Student: The target is the bleomycin resistance protein from Pseudomonadota.

Its sequence is: MNSVDQAKSMARKLRSALAKGDKDISHSEALELVANTLGYSDWNTASAKLEGAVSNAISFGKICPIIRIFDEAKAREFYCGFLGFEVAFEHRHEKQLPLYMGVERAGALLHLTEHHGDASPGSNVFLPTQKIRMFHKELSDKQYSFGRPDLEELPWGLQIQVHDPFGNRIRFCEQVS

The starting minibinder is: GDSLPAARQNLRTARIILRFTAQWLEAQDGDGERFSEQADRLMQDPEFVRRVVNGNITQIAGAVRDFLLDFLAQ

This is the structural model for those sequences.
């Protein structure tokens, strides 16, 4: 978490703690309060100055699921052809050994592995998505043997669940805001 | 309704801001423990308490800011 993210976290925590004492402030007010507390004139100034700062705290990036596959050609057809991911890298120690491949699209990165020990089959991945109706139309217009996925309306948002050829699932979800 | 007097609510607000300022300092590899120790003494300082009790939330944040700036200058 960088310094801007830490300041935003401070604002969220401050707002939550104040609400327990019946002091209700908006998110925008909490950001300005944090900016002033930290010595900046306003949040725009604070965020600009903090954006360049390197944090000493441990931070994690995006999670990358490792998905078990059993056939390179079928995996490429499903993840690249159907889902529209592109190969970011591929690695095979020798030609007869198992494939390990990275595929990416629109900020999402998945690792696909033929290696027995890297992942078990039957995984499920929740993938937050924007513009899911556009994605649904794209998948519906394709003529692959994977079927046309339904666009489901759930209490937390719109969801498309797909099943790969190996028993794995991905839930693309545009959450309500 | 109002289960806390306004002065008590202002002091609670100051403690909350000081607590999360200390956490901010720790995240920046600063000395949040020393900050917290000095903040505890600050909450017993009559001048700071008067400023907090008589202030709105922006003025309370300003009092904590002044303390933080003095702390960082040491």
């Amino acid at each position: 978490m960088n310094s801007v993210d830490q300041a935003k976290s401070m604002a969220r925590k401050l707002r939550s703690a104040l609400a327990k004492g019946d002091k209700d402030i908006s998110h925008s007010e909490a950001l300005e309060l944090v900016a002033n507390t930290l010595g900046y004139s306003d949040w725009n100034t604070a965020s600009a100055k903090l954006e360049g700062a390197v944090s000493n705290a441990i931070s994690f990036g995006k999670i990358c699921p490792i998905i078990r596959i059993f056939d390179e050609a079928k995996a490429r057809e499903f993840y690249c052809g159907f889902l529209g991911f592109e190969v970011a890298f591929e690695h095979r120690h020798e030609k007869q050994l198992p494939l390990y491949m990275g595929v990416e699209r629109a900020g999402a990165l998945l690792h696909l592995t033929e290696h027995h020990g890297d992942a078990s089959p039957g995984s499920n991945v929740f993938l937050p998505t924007q513009k899911i109706r556009m994605f649904h139309k794209e998948l519906s217009d394709k003529q692959y043997s994977f079927g046309r996925p339904d666009l489901e309306e759930l209490p937390w948002g719109l969801q498309i669940q797909v099943h790969d050829p190996f028993g794995n699932r991905i839930r693309f979800c545009e959450q309500v805001s | 309704g109002d289960s806390l007097p306004a002065a008590r609510q202002n002091l609670r607000t100051a403690r909350i801001i000081l607590r999360f300022t200390a956490q901010w300092l720790e995240a920046q590899d600063g000395d949040g423990e020393r900050f917290s120790e000095q903040a505890d003494r600050l909450m017993q300082d009559p001048e700071f308490v008067r400023r907090v009790v008589n202030g709105n939330i922006t003025q309370i944040a300003g009092a904590v800011r002044d303390f933080l700036l003095d702390f960082l200058a040491q």

Tutor: Every structure and every effect on binding discussed here is a computational prediction, not a measurement.

Student: What does glutamate in place of the binder's Gln23 do?

Tutor: It is computed to be favorable, and this variant becomes the reference, the design to beat and build on. Gln23, on helix 1, only grazes the target's Lys13. Glutamate has a similar length but carries a negative charge, and it forms a salt bridge with that lysine, which probably explains the gain.

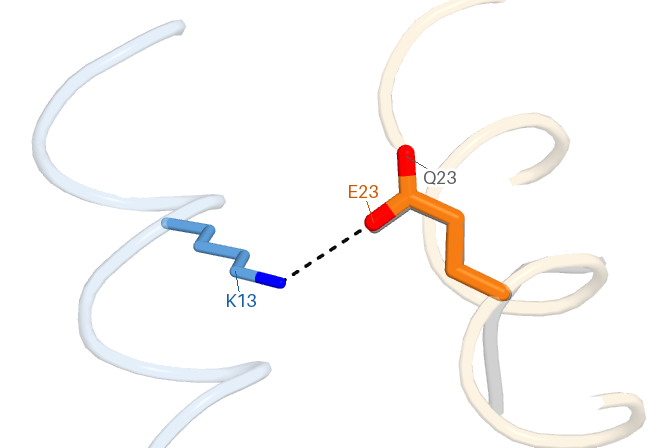
Glutamate in place of Gln23 beside target Lys13, with the old side chain gray, the new one orange and the target blue. Only one of the repeated predictions is pictured each time, with dashes for its possible hydrogen bonds; the discussion ignores those that don't recur across predictions.

Student: And tyrosine in place of Arg65?

Tutor: That is computed to be strongly unfavorable, so arginine stays. From helix 4, Arg65 lies against the target's Asn36, Thr37 and Gly39, where a helix gives way to a loop. With tyrosine, the binder cannot be placed reliably, so there are no new contacts to compare.

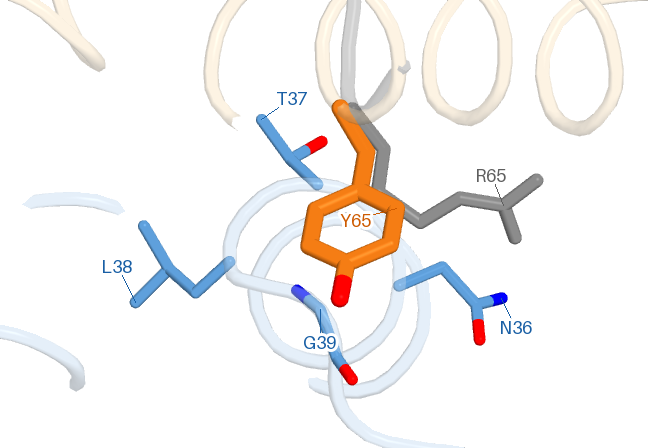
Tyrosine in place of Arg65, laid onto the reference pose near target Asn36, Thr37 and Gly39.

Student: What about phenylalanine in place of Arg65?

Tutor: It too is computed to be highly unfavorable and is dropped. Again no trustworthy complex emerges. Since the ring fails with or without a hydroxyl, this polar helix end may need the flexibility or positive charge of arginine.

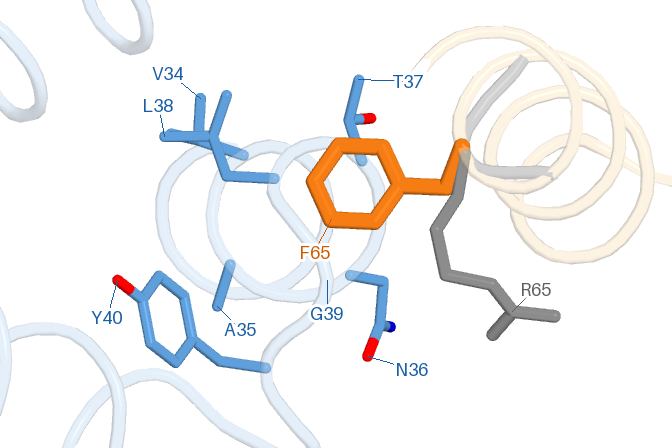
Phenylalanine in place of Arg65, laid onto the reference pose near target Val34 through Tyr40.

Student: How does tryptophan in place of Phe20 fare?

Tutor: The mutation is computed to be unfavorable by a wide margin, and the reference stands. Phe20, on helix 1, nestles among the target's Met10, Lys13, Leu14 and Ala17. Tryptophan leaves the binding arrangement uncertain, perhaps because its double ring is too bulky for that space.

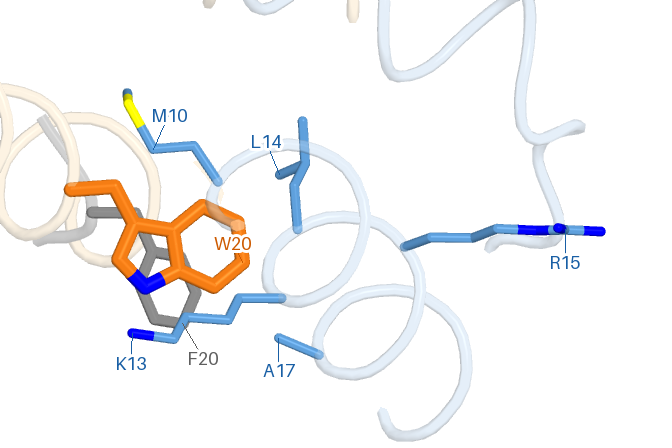
Tryptophan in place of Phe20, with target Met10, Lys13, Leu14 and Ala17.

Student: Does threonine in place of Ala27 change anything?

Tutor: It is computed to be about neutral and is not kept. Either residue rests against the target's Gln6 from helix 1, so the larger side chain finds no new partner. The binder's neighboring Gln28 loses its hydrogen bond to Gln6, at no evident cost.

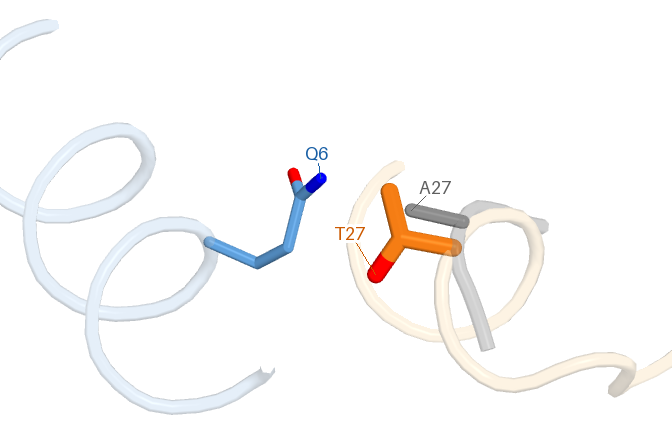
Threonine in place of Ala27, next to target Gln6.

Student: What happens with phenylalanine in place of Trp24?

Tutor: This one is computed to be favorable and becomes the reference. Trp24, on helix 1, contacts the target's Gln6, Met10 and Leu38. Phenylalanine keeps those partners and adds Ala7. The ring may simply be better seated on this largely nonpolar patch, which need not mean that smaller is better.

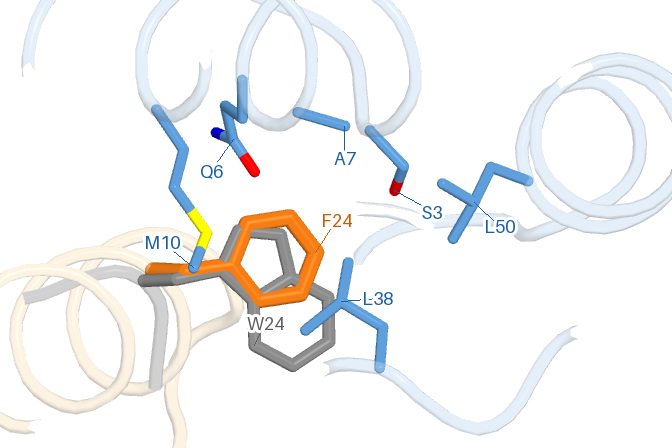
Phenylalanine in place of Trp24, among target Gln6, Ala7, Met10 and Leu38.

Student: And leucine in place of Phe20?

Tutor: Leucine is computed to be favorable, so it joins Glu23 and Phe24 in the reference. It holds on to the target's Met10, Lys13 and Leu14 but gives up Ala17, while the binder's Ala61 eases away from target Leu33. Lost contacts do not explain a gain. Together with the tryptophan result, though, this suggests a tight site where a compact hydrophobic side chain fits more comfortably than a ring.

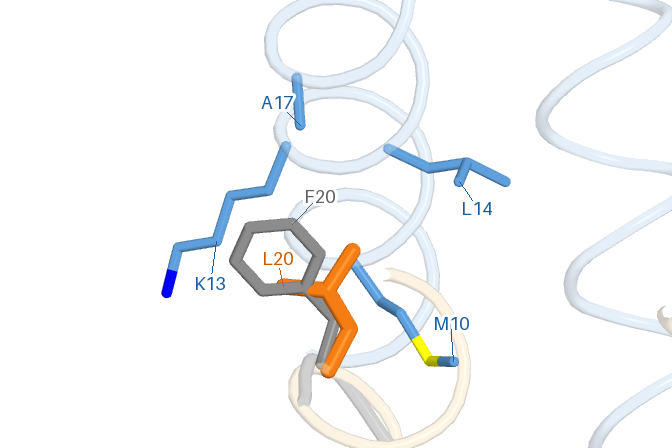
Leucine in place of Phe20, with target Met10, Lys13, Leu14 and Ala17.

Student: Suppose a variant has serine in place of Ala27, leucine in place of both Asp29 and Ala61, and glutamine in place of Arg65?

Tutor: The set is computed to be strongly unfavorable and is discarded. In the reference, Ala27 meets target Gln6, the loop residue Asp29 meets target Asn56, and Ala61 on helix 4 brushes target Leu33 and Thr37. The variant has no dependable placement. Losing Arg65 from the target's helix end is a plausible cause, given its other replacements, but crowding at position 61 or either remaining mutation could contribute.

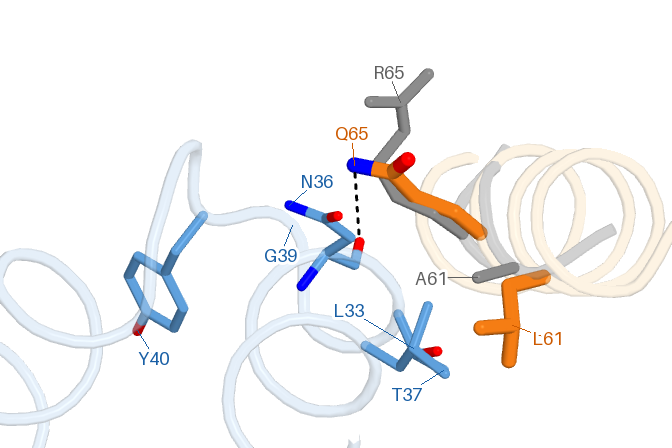
Glutamine in place of Arg65 and leucine in place of Ala61, near target Leu33, Asn36, Thr37 and Gly39.

Student: What of alanine in place of Pro5, tyrosine in place of Phe24, glycine in place of Asp29 and glutamate in place of Arg50?

Tutor: Together they are computed to make little difference, and the reference is unchanged. Tyr24 keeps the same partners as phenylalanine. Gly29 gives up target Asn56 and only skims Ala57, while the backbone of the binder's Ala27 gains a hydrogen bond to target Gln6. Positions 5 and 50, on helices 1 and 3, have no lasting target contact before or after.

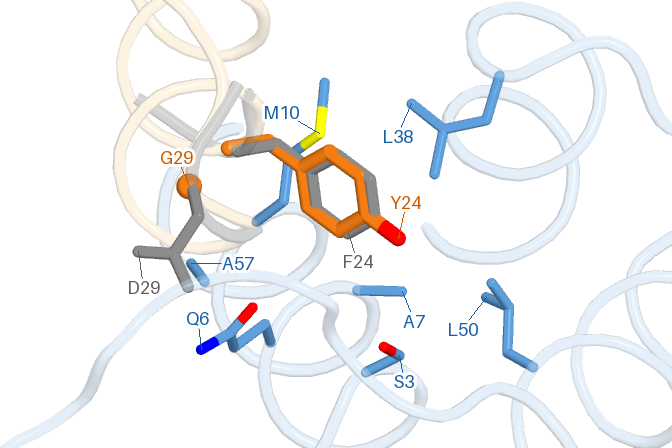
Tyrosine in place of Phe24 and glycine in place of Asp29, with target Gln6, Ala7, Met10, Leu38 and Ala57.

Student: How about phenylalanine in place of Leu20, lysine in place of Glu23, arginine in place of Gln28 and glutamine in place of Leu68?

Tutor: That combination is computed to be very unfavorable and is left behind. Lys23 loses the salt bridge to target Lys13 and may repel it, and Arg28 loses the hydrogen bonds to target Ser3 and Gln6. Phe20 trades target Lys13 for Thr37. On helix 4, Gln68 leaves target Leu38 to hydrogen bond with the backbone of Thr37. The whole binder shifts, and its Arg12 loses a hydrogen bond to the backbone of target Ala17. No single mutation can be blamed.

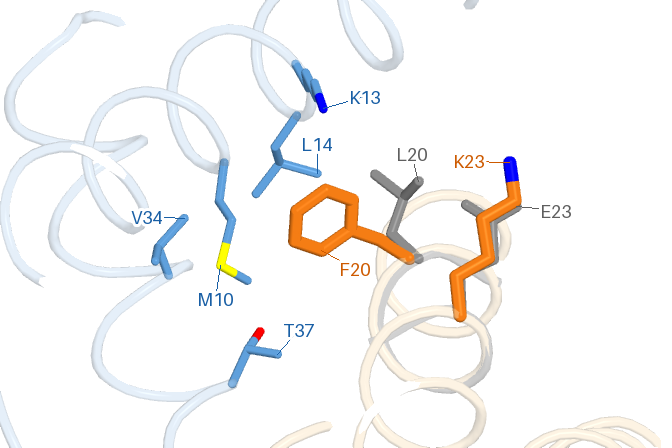
Phenylalanine in place of Leu20 and lysine in place of Glu23 near target Met10, Lys13, Leu14 and Thr37, with the old binder laid onto the new pose.

Student: What does lysine in place of Ile16 give?

Tutor: A result computed to be unfavorable, so isoleucine stays. Both residues touch target Ala17 from helix 1. Some packing is gained elsewhere, but the binder's Gln9 and Arg12 lose their hydrogen bonds to the target backbone at Gly21 and Ala17. Those bonds may matter more than the added packing, and a charge may be ill suited beside a nonpolar alanine.

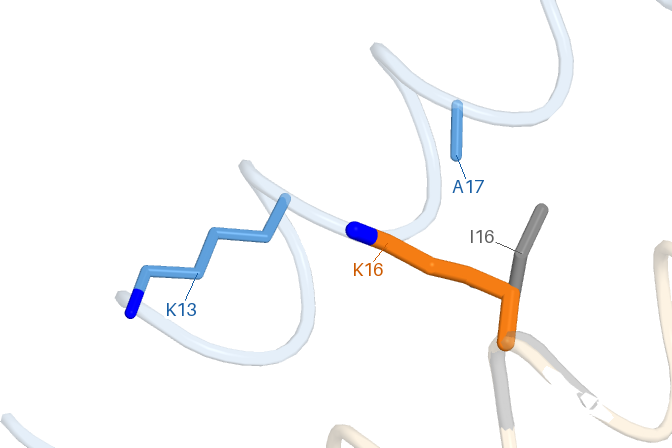
Lysine in place of Ile16 near target Lys13 and Ala17, with the old binder laid onto the new pose.

Student: And leucine in place of both Arg8 and Ala14, glutamate in place of Gln9 and valine in place of Thr21?

Tutor: These helix 1 mutations are computed to be unfavorable as a group, and none is kept. Glu9 loses the hydrogen bond to the backbone of target Gly21, possibly because glutamate lacks the amide donor of glutamine. Positions 8 and 14 still have no steady partner, and position 21 stays at the fringe of target Met10 and Thr37. The binder's Ile17 and Phe24 also lose target Thr37 and Met10, respectively, so the cause may be shared.

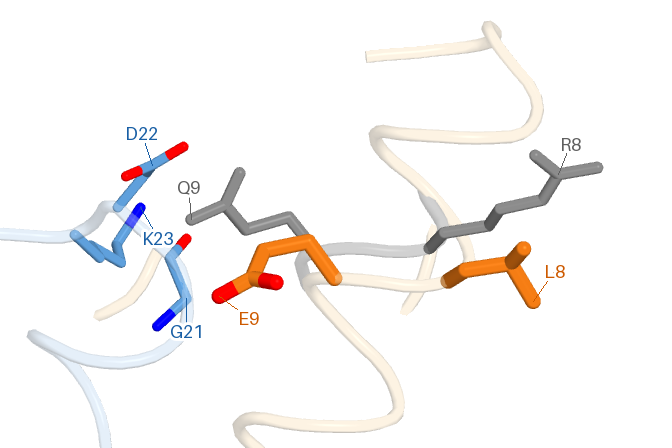
Glutamate in place of Gln9 and leucine in place of Arg8, with target Gly21, Asp22 and Lys23.

Student: What is the effect of leucine in place of Ala27?

Tutor: It is computed to be roughly neutral, and alanine remains. Leucine leans on target Gln6 just as alanine does. As with threonine, extra bulk here seems to be tolerated without earning anything.

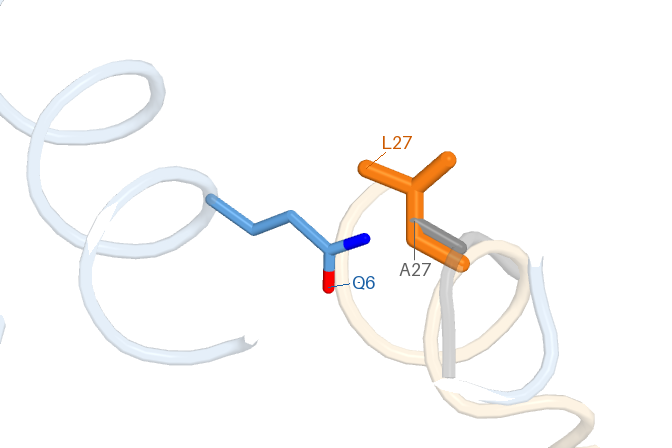
Leucine in place of Ala27, next to target Gln6.

Student: What about leucine in place of both Ile16 and Thr21, with threonine in place of both Gln28 and Asp29?

Tutor: The variant is computed to be unfavorable, so the reference holds. Leu16 adds target Leu14 and Leu18, and Leu21 settles against target Met10. However, the shorter Thr28 touches target Ser3 and Gln6 without hydrogen bonding, and Thr29 hardly reaches target Asn56. The binder's Arg12 loses its hydrogen bond too, and its Thr13 and Ile17 lose their packing. The new nonpolar contacts apparently fail to repay those losses.

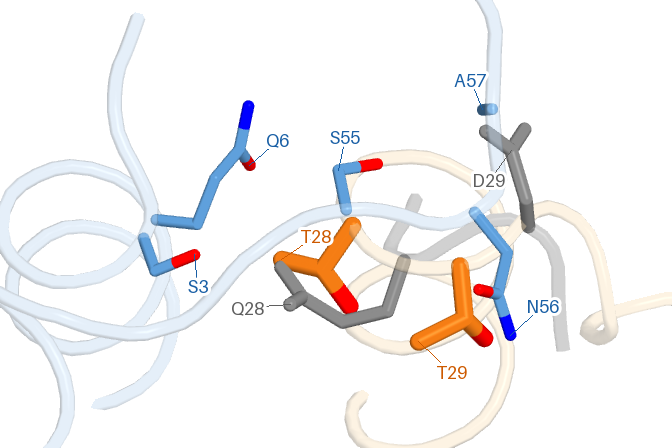
Threonine in place of both Gln28 and Asp29, with target Ser3, Gln6 and Asn56.

Student: And proline in place of Asp2, tryptophan in place of Phe24, glycine in place of Asp29 and tyrosine in place of Leu68?

Tutor: This set is computed to be favorable, and all of it is carried forward. Trp24 keeps target Gln6, Ala7, Met10 and Leu38 and extends to Ser3 and Leu50. Tyr68 lies on target Leu38 as leucine does. In the loops, Gly29 loosens the contact with target Asn56, and position 2 still has no stable partner. The broader reach of tryptophan may help, but it ranks below phenylalanine in the earlier single comparison. Its value may depend on the surrounding sequence, and no mutation here can take the credit alone.

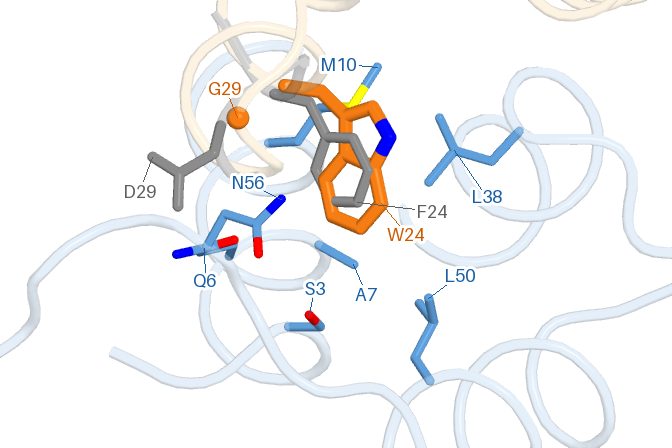
Tryptophan in place of Phe24 and glycine in place of Asp29, with target Ser3, Gln6, Ala7, Met10, Leu38, Leu50 and Asn56.

Student: Which design ranks highest overall?

Tutor: That one, which is computed to be far more favorable than the start and has a confidently predicted interface. It differs from the start by Pro2, Leu20, Glu23, Gly29 and Tyr68.

Its sequence is: GPSLPAARQNLRTARIILRLTAEWLEAQGGDGERFSEQADRLMQDPEFVRRVVNGNITQIAGAVRDFYLDFLAQ

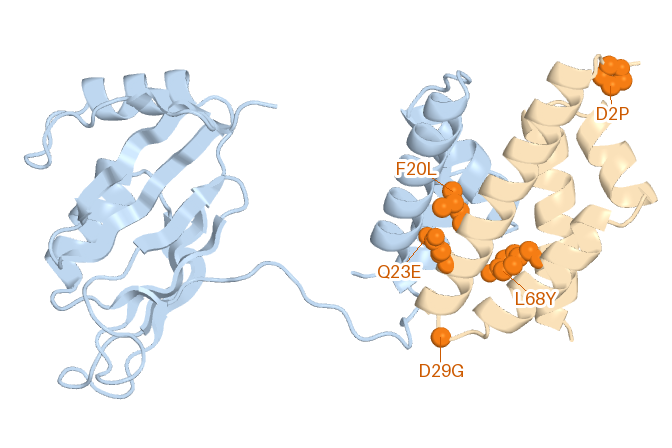
The final complex, with the target pale blue, the binder pale orange and side chains that differ from the start as orange spheres.

Student: So what does this target want from a binder?

Tutor: The predictions favor a hydrophobic face on helix 1 with polar anchors around it. Leucine suits position 20, against target Met10, Lys13 and Leu14, and an aromatic ring suits position 24, over target Ala7, Met10 and Leu38. The binder's Thr13, Ile16 and Ile17 continue that face. Glu23 pairs with target Lys13, while the binder's Gln9, Arg12 and Gln28 supply hydrogen bonds. On helix 4, the favored design keeps Ile57 on target Lys23 and Leu33, Arg65 at the target's helix end, and a large, mostly nonpolar residue 68 on target Leu38.

The predictions argue against aromatic rings at position 65, tryptophan at 20 and lysine at 16, and against combinations that trade the polar anchors for more packing. Enlarging position 27 brings no computed benefit.